# Side-chain replacements in a minibinder against a CCDC81-like HU domain protein

The target is the CCDC81-like prokaryotic HU domain-containing protein from Bacteroidota.

Target sequence: MKIARHFKEFLEKKGYLEIPSIGRFEVSTEQMSMPKGEVLTRKKLFFSPQNKPAFDESLVQFLCEKLRSEACVVYADIRSFSYYLNELLIQGLEAELPGIGFLNRNNTNEVEFSYQSTYIRRERPQKKIAAYLMNYWM

Starting binder sequence: MSERGERLYRKYRESFLVALKNLKSPREAYMLFDAFTRAFIRDLKRLGLLNTEIVKRFMEEMYREAEKAARRL

The two are predicted to dock like this:
């Protein structure tokens, strides 16, 4: 999905990313104490699943500028992407957020975020499913 | 919202619902949702009727219909 490549930049610049009907990412700071009192600060992502269909207008405007697209097209791009992610998750499949990480349903059927893929690399179900979807359009 | 916009909305909605009756897979529902939404936007734009509120409303309604149809398979 073309818009997904820009989500990482938005998250880094704004400190959050809200995807309709999926959830919200927030950048938080983690402090580590070094020997003898030095403090090292690292950034971490916190993900909260949310079933809110509302759009983040800041994200819409950001994507309008990055893609040189009209707002209506960007709304459709975001909604289609969120629909695609939800379909993968309902099927028990891993959903990728390019440059950020992955979403999966855990043992209690809740959506969780991970930095690394949990699938075996030899054959990824996500790519297989995408190929089938494209064949329906052809 | 103009009467022309509402007529176009209903035309696309009715066609979409018919397409969902012949749905073969949950993934086809996603493909139909995406295709119909983009076709609706193009037609609204061509007619000078494009606005964000009618498009958001269309997507919200068609998304619900697509999910419902996909879950019945």
């Amino acid at each position: 999905m073309k818009i997904a490549r820009h989500f990482k930049e938005f998250l880094e610049k704004k400190g959050y990313l809200e995807i309709p009907s999926i959830g919200r990412f927030e950048v938080s700071t983690e402090q580590m104490s070094m020997p003898k009192g030095e403090v090292l600060t690292r950034k971490k992502l916190f993900f909260s699943p949310q079933n809110k269909p509302a759009f983040d207008e800041s994200l819409v405007q950001f994507l309008c500028e990055k893609l040189r697209s009209e707002a209506c097209v960007v709304y459709a791009d975001i909604r289609s992407f969120s629909y695609y992610l939800n379909e993968l998750l309902i099927q028990g499949l891993e959903a990728e957020l390019p440059g950020i990480g992955f979403l999966n349903r855990n043992n209690t059927n809740e959506v969780e975020f991970s930095y690394q893929s949990t699938y075996i690399r030899r054959e990824r179900p996500q790519k297989k499913i995408a190929a089938y979807l494209m064949n329906y359009w052809m | 919202m103009s009467e022309r916009g509402e007529r176009l909305y209903r035309k696309y909605r009715e066609s979409f619902l018919v397409a969902l009756k012949n749905l073969k897979s949950p993934r086809e529902a996603y493909m139909l949702f995406d295709a119909f939404t983009r076709a609706f936007i193009r037609d609204l734009k061509r007619l000078g009727l494009l606005n964000t509120e009618i498009v958001k409303r269309f997507m919200e309604e068609m998304y619900r219909e697509a999910e419902k149809a996909a879950r019945r398979l």

All structures and binding outcomes described here come from computation, not measurement.

## Helices 2 and 3 of the binder

Taken alone, the Y30R/D34N variant may well bind more tightly than the starting design, according to the prediction. On binder helix 2, Y30 lies against target S80, Y83 and Y84. R30 keeps the tyrosine contacts and forms a salt bridge with target E87, which also gains a hydrogen bond to the binder backbone at R27. N34 hydrogen-bonds to target S80, as D34 does. The links to E87 plausibly explain the gain, although neither replacement is tested separately. This variant becomes the incumbent.

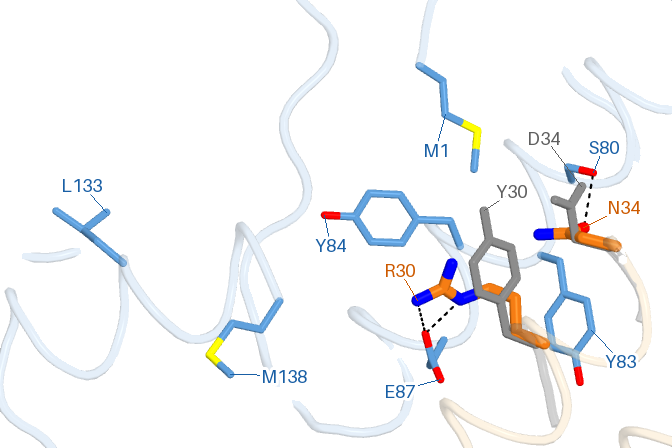
Y30R/D34N near target S80, Y83, Y84 and E87, with old side chains in gray, new ones in orange and target residues in blue. Each close-up shows one of several predicted models, with close polar atoms joined by dashes; the text goes by what most predictions agree on, which may be fewer bonds.

For V55G, the finding is that predicted binding deteriorates sharply. V55, on binder helix 3, rests against target C72, and with glycine the binder cannot be placed reliably. Glycine removes a nonpolar contact and tends to destabilize helices, so either effect could be responsible. V55 stays.

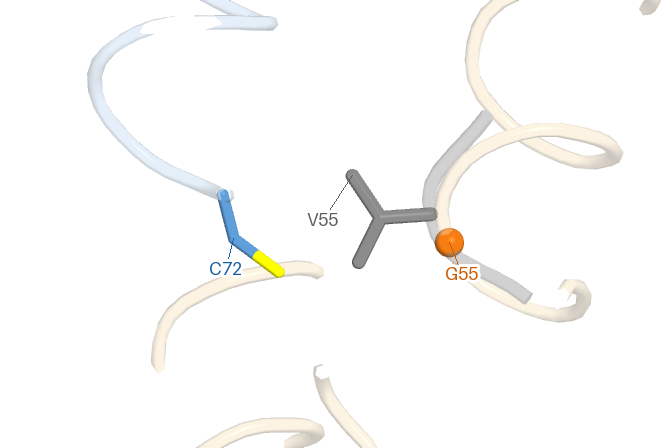
V55G, overlaid on the earlier pose, beside target C72.

Set against the incumbent, A29Y/R30L shows far inferior computed binding. Binder A29 only grazes target Y83, while R30 engages target Y83, Y84 and E87. The variant has no dependable bound arrangement and is dropped. Leucine cannot form the salt bridge, and tyrosine may crowd the space around position 29, but their shares of the loss are unknown.

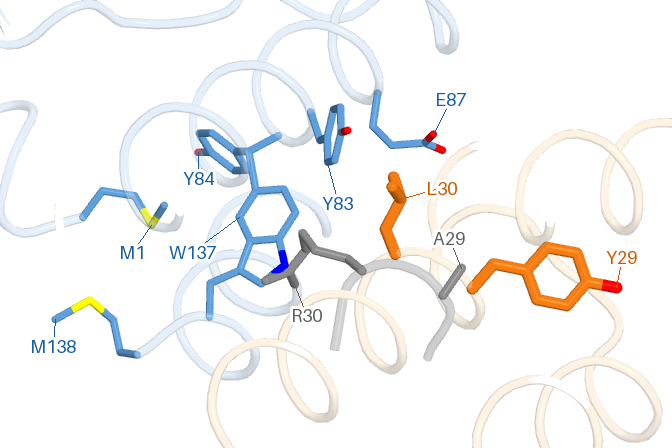
A29Y/R30L near target Y83, Y84 and E87.

## The surface around target D77, R79 and Y83

Relative to the incumbent, R38Y is predicted to bind better. Binder R38 forms a salt bridge with target D77. Y38 instead hydrogen-bonds to both the side chain and the backbone of D77 and settles against target A76. Combining nonpolar contact with directed hydrogen bonds seems to suit this patch better than the charge pair does. The incumbent is now Y30R/D34N/R38Y.

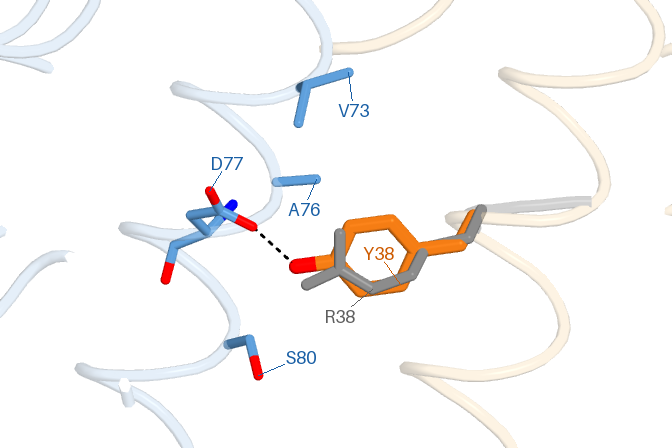
R38Y near target V73, A76, D77 and S80.

On its own, F33W is expected to bind about as tightly as the incumbent. Binder F33 sits against target R79 and Y83. The larger W33 keeps both and reaches target S80, while binder E60 gains packing and a salt bridge with target R79. The contacts do not explain why these additions bring no advantage. F33 is retained.

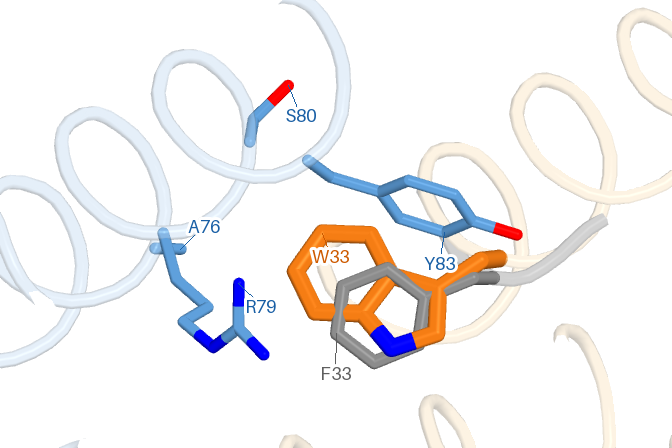
F33W near target A76, R79, S80 and Y83.

The result for Y38L is a steep fall in modelled binding. No trustworthy complex emerges, and Y38 is kept. Leucine could in principle cover target A76, but it is shorter than tyrosine and its side chain cannot hydrogen-bond to target D77. Nonpolar character alone appears insufficient here.

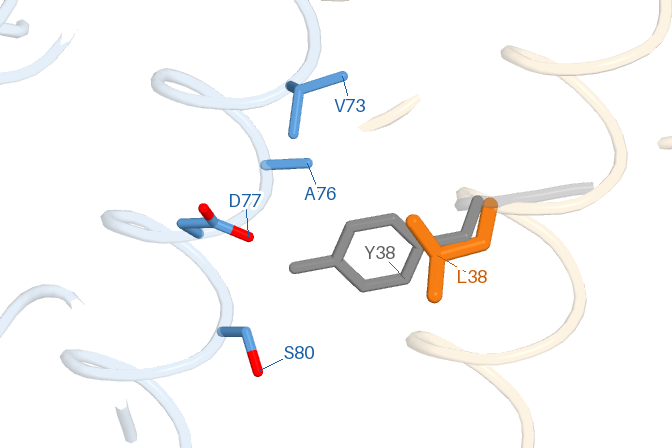
Y38L, overlaid on the earlier pose, near target A76 and D77.

When Y63E is compared with the incumbent, predicted binding is nearly indistinguishable. On binder helix 3, Y63 leans on target Y83. E63 preserves that contact and adds a salt bridge to target R79, which may offset the loss of the aromatic ring. The replacement is not carried forward.

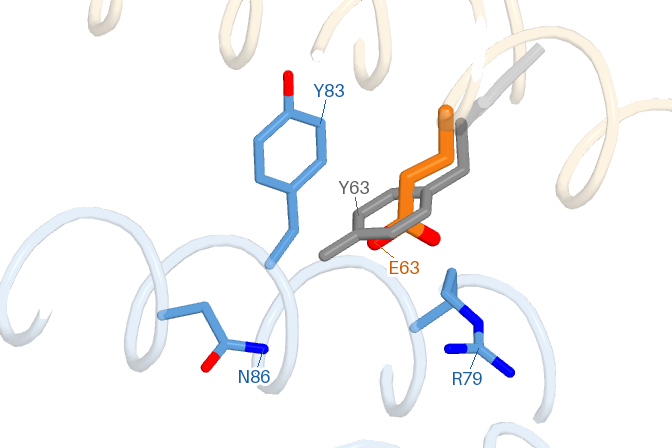
Y63E near target R79, Y83 and N86.

Next to the incumbent, A29F/Y38L is expected to bind far worse. A bulky ring replaces binder A29, which scarcely reaches target Y83, and the hydroxyl available to target D77 is removed. The variant's placement is uncertain, and it is discarded. Because Y38L alone already causes a large loss, the effect of A29F cannot be judged.

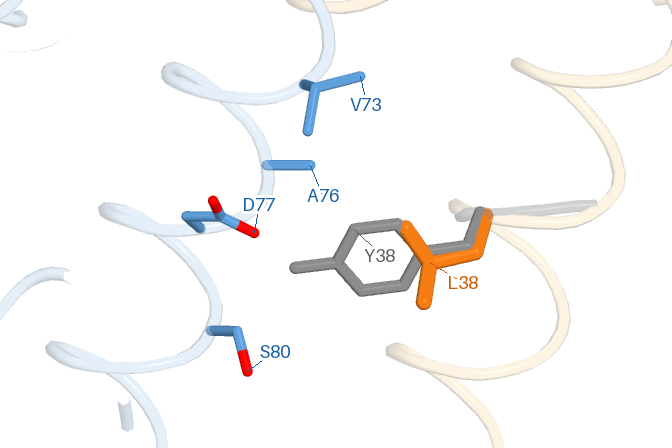
Y38L from A29F/Y38L, overlaid on the earlier pose, near target A76 and D77.

Taken alone, Y38Q is computed to bind much less tightly than the incumbent. No reliable binding geometry is found, so Y38 remains. Glutamine can form hydrogen bonds, but it is shorter and more flexible than tyrosine and may be unable to cover target A76 while reaching D77.

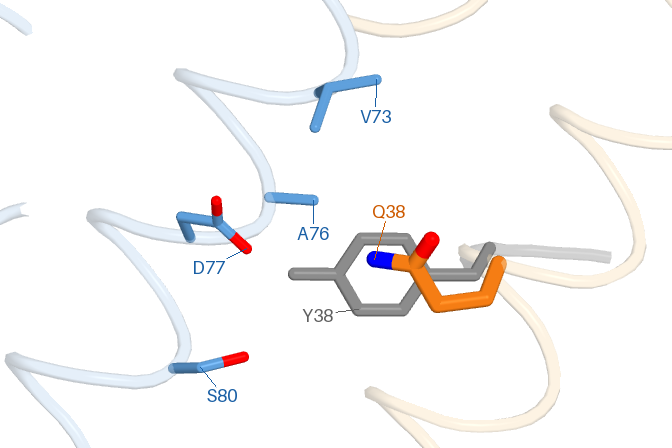
Y38Q near target V73, A76, D77 and S80.

For F33A/Y63W, the conclusion is that predicted binding worsens greatly. Binder F33 meets target R79 and Y83, whereas A33 makes no lasting contact. W63 keeps the contact of Y63 with target Y83 and adds R79. However, the binder shifts: R30 no longer lies against target Y84 and E87, and the R27 backbone loses its hydrogen bond to E87. A gap left by F33 or crowding by W63 could drive the movement. Neither replacement is adopted.

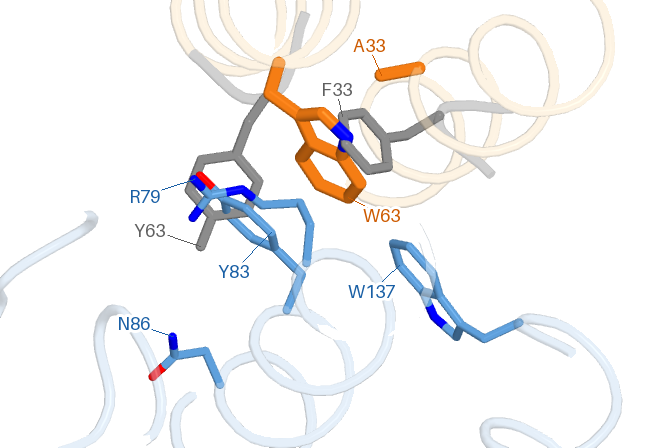
F33A/Y63W near target R79, Y83 and N86.

## Side chains flanking target A76

Weighed against the incumbent, Y38R/M59A has far inferior modelled binding. Binder M59 nestles among target F55, Y75, A76 and R79, a surface that alanine is too small to span, and the return to arginine gives up the ring beside A76. The variant cannot be positioned with confidence and is dropped. Earlier designs with R38 do have a defined interface, which suggests that M59A adds to the expected cost of the reversion, although it is not tested alone.

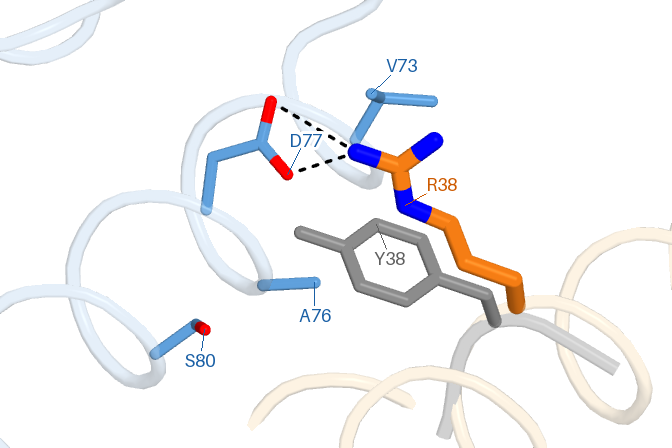
Y38R from Y38R/M59A near target V73, A76, D77 and S80.

Relative to the incumbent, Y38D is predicted to bind much worse. It yields no credible complex, and the incumbent stands. Aspartate is probably too short to reproduce the contacts of Y38 with target A76 and D77, and its negative charge may repel D77.

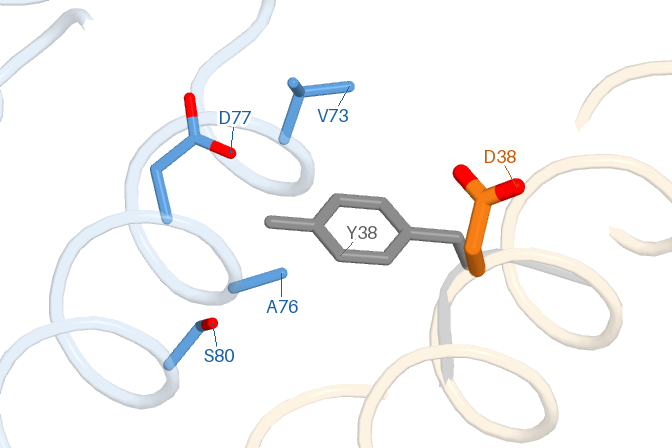
Y38D, overlaid on the earlier pose, near target A76 and D77.

Taken as a pair, I41W/M59V is expected to bind far less tightly than the incumbent. Binder I41 touches target C72, and M59 spans target F55, Y75, A76 and R79, but the variant's contacts cannot be assigned. Tryptophan may be too large beside C72, while the branched valine lacks methionine's reach and flexibility. Either could account for the loss, and neither is kept.

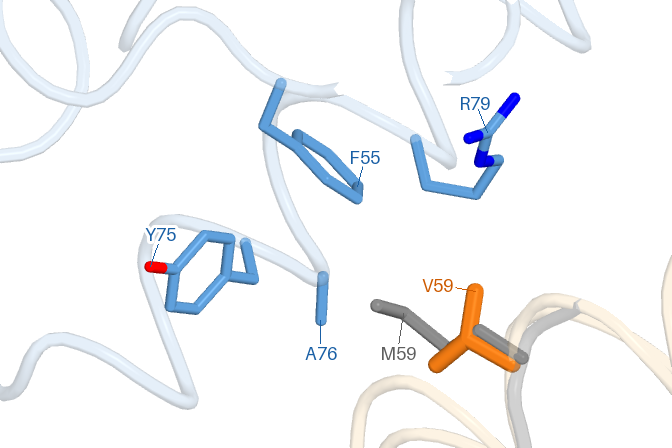
M59V from I41W/M59V, overlaid on the earlier pose, near target F55, Y75, A76 and R79.

The upshot for Y38K is that computed binding deteriorates severely. Lysine could in principle pair with target D77, yet no well-defined complex results, and Y38 stays. Positive charge alone therefore seems inadequate. Tyrosine and arginine both combine long reach, a flat group and hydrogen bonding, which may distinguish them from lysine, glutamine, aspartate and leucine.

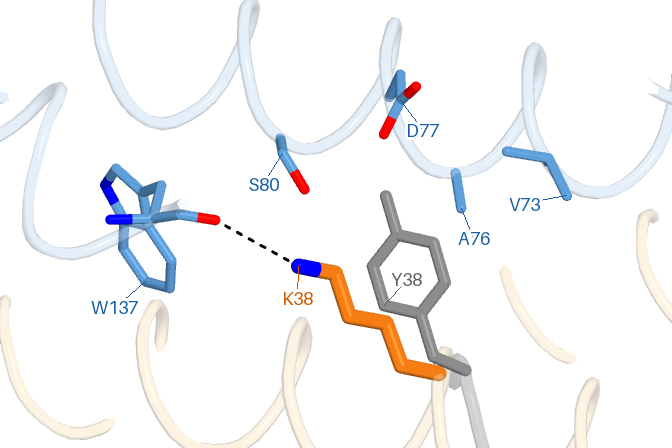
Y38K near target V73, A76, D77 and S80.

## The ends of binder helix 2

Set beside the incumbent, R27K shows essentially the same predicted binding. Both R27 and K27 hydrogen-bond to target E87 through the binder backbone, which presumably explains why exchanging one basic side chain for another matters little. R27 is retained.

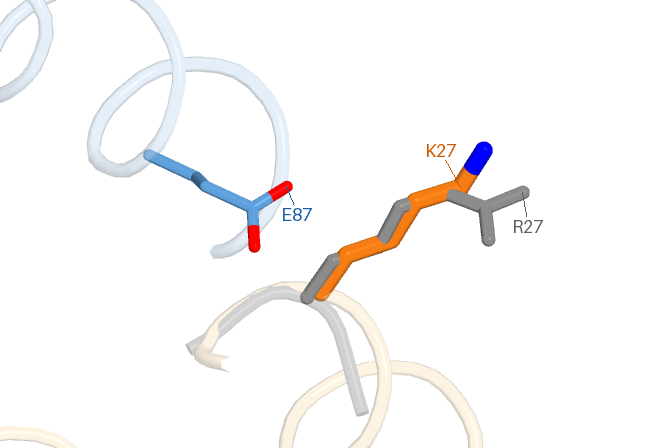
R27K beside target E87.

Compared with the incumbent, K45Y is expected to bind far worse. Binder K45 lies along target E70 and forms a salt bridge with it, whereas the uncharged Y45 finds no consistent partner. The binder also moves, and its M59 loses contact with target F55. The charge pair may thus help to orient the wider interface. K45 is kept.

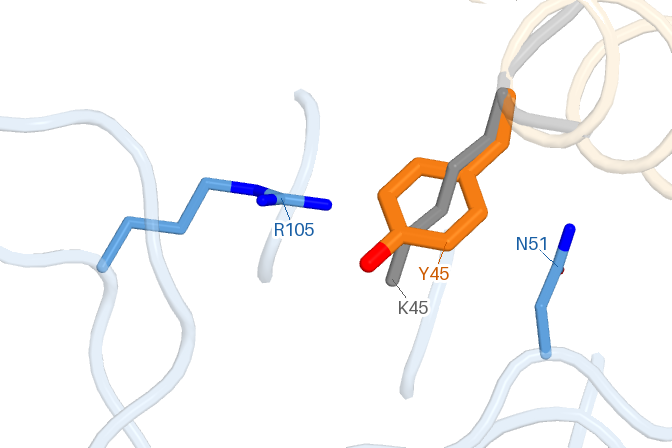
K45Y, with the earlier binder overlaid on the new pose, near target N51 and R105.

## The interface as a whole

The best design overall is Y30R/D34N/R38Y. It is predicted to bind far better than the starting design, and its interface is modelled with confidence.

Final binder sequence: MSERGERLYRKYRESFLVALKNLKSPREARMLFNAFTYAFIRDLKRLGLLNTEIVKRFMEEMYREAEKAARRL

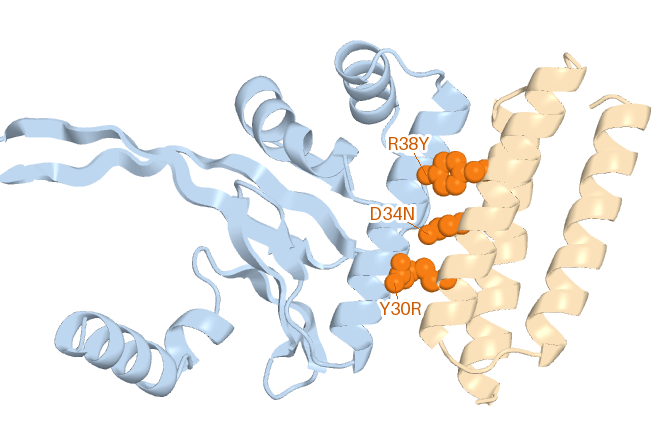
The whole final complex, with the target in pale blue, the binder in pale orange and the side chains changed by Y30R/D34N/R38Y as orange spheres.

The predictions favor a binder that covers the target's helical surface from C72 to Y84 and supplies polar partners for the acidic residues along and beside it. On binder helix 2, they favor R30 facing target E87 together with N34 facing S80, tyrosine at position 38 for target A76 and D77, and lysine at position 45 for target E70. They also favor keeping an aromatic ring at binder position 33 against target R79 and Y83, the aliphatic I41 and V55 against target C72, and the long, flexible M59 among target F55, Y75, A76 and R79.

Binder replacements F33W, Y63E and R27K are tolerated without predicted benefit, even where they add contacts. The predictions argue against leucine, glutamine, aspartate or lysine at binder position 38, glycine at 55 and tyrosine at 45. They also disfavor A29Y/R30L, F33A/Y63W and I41W/M59V, each of which enlarges one binder side chain while shortening another that contacts the target.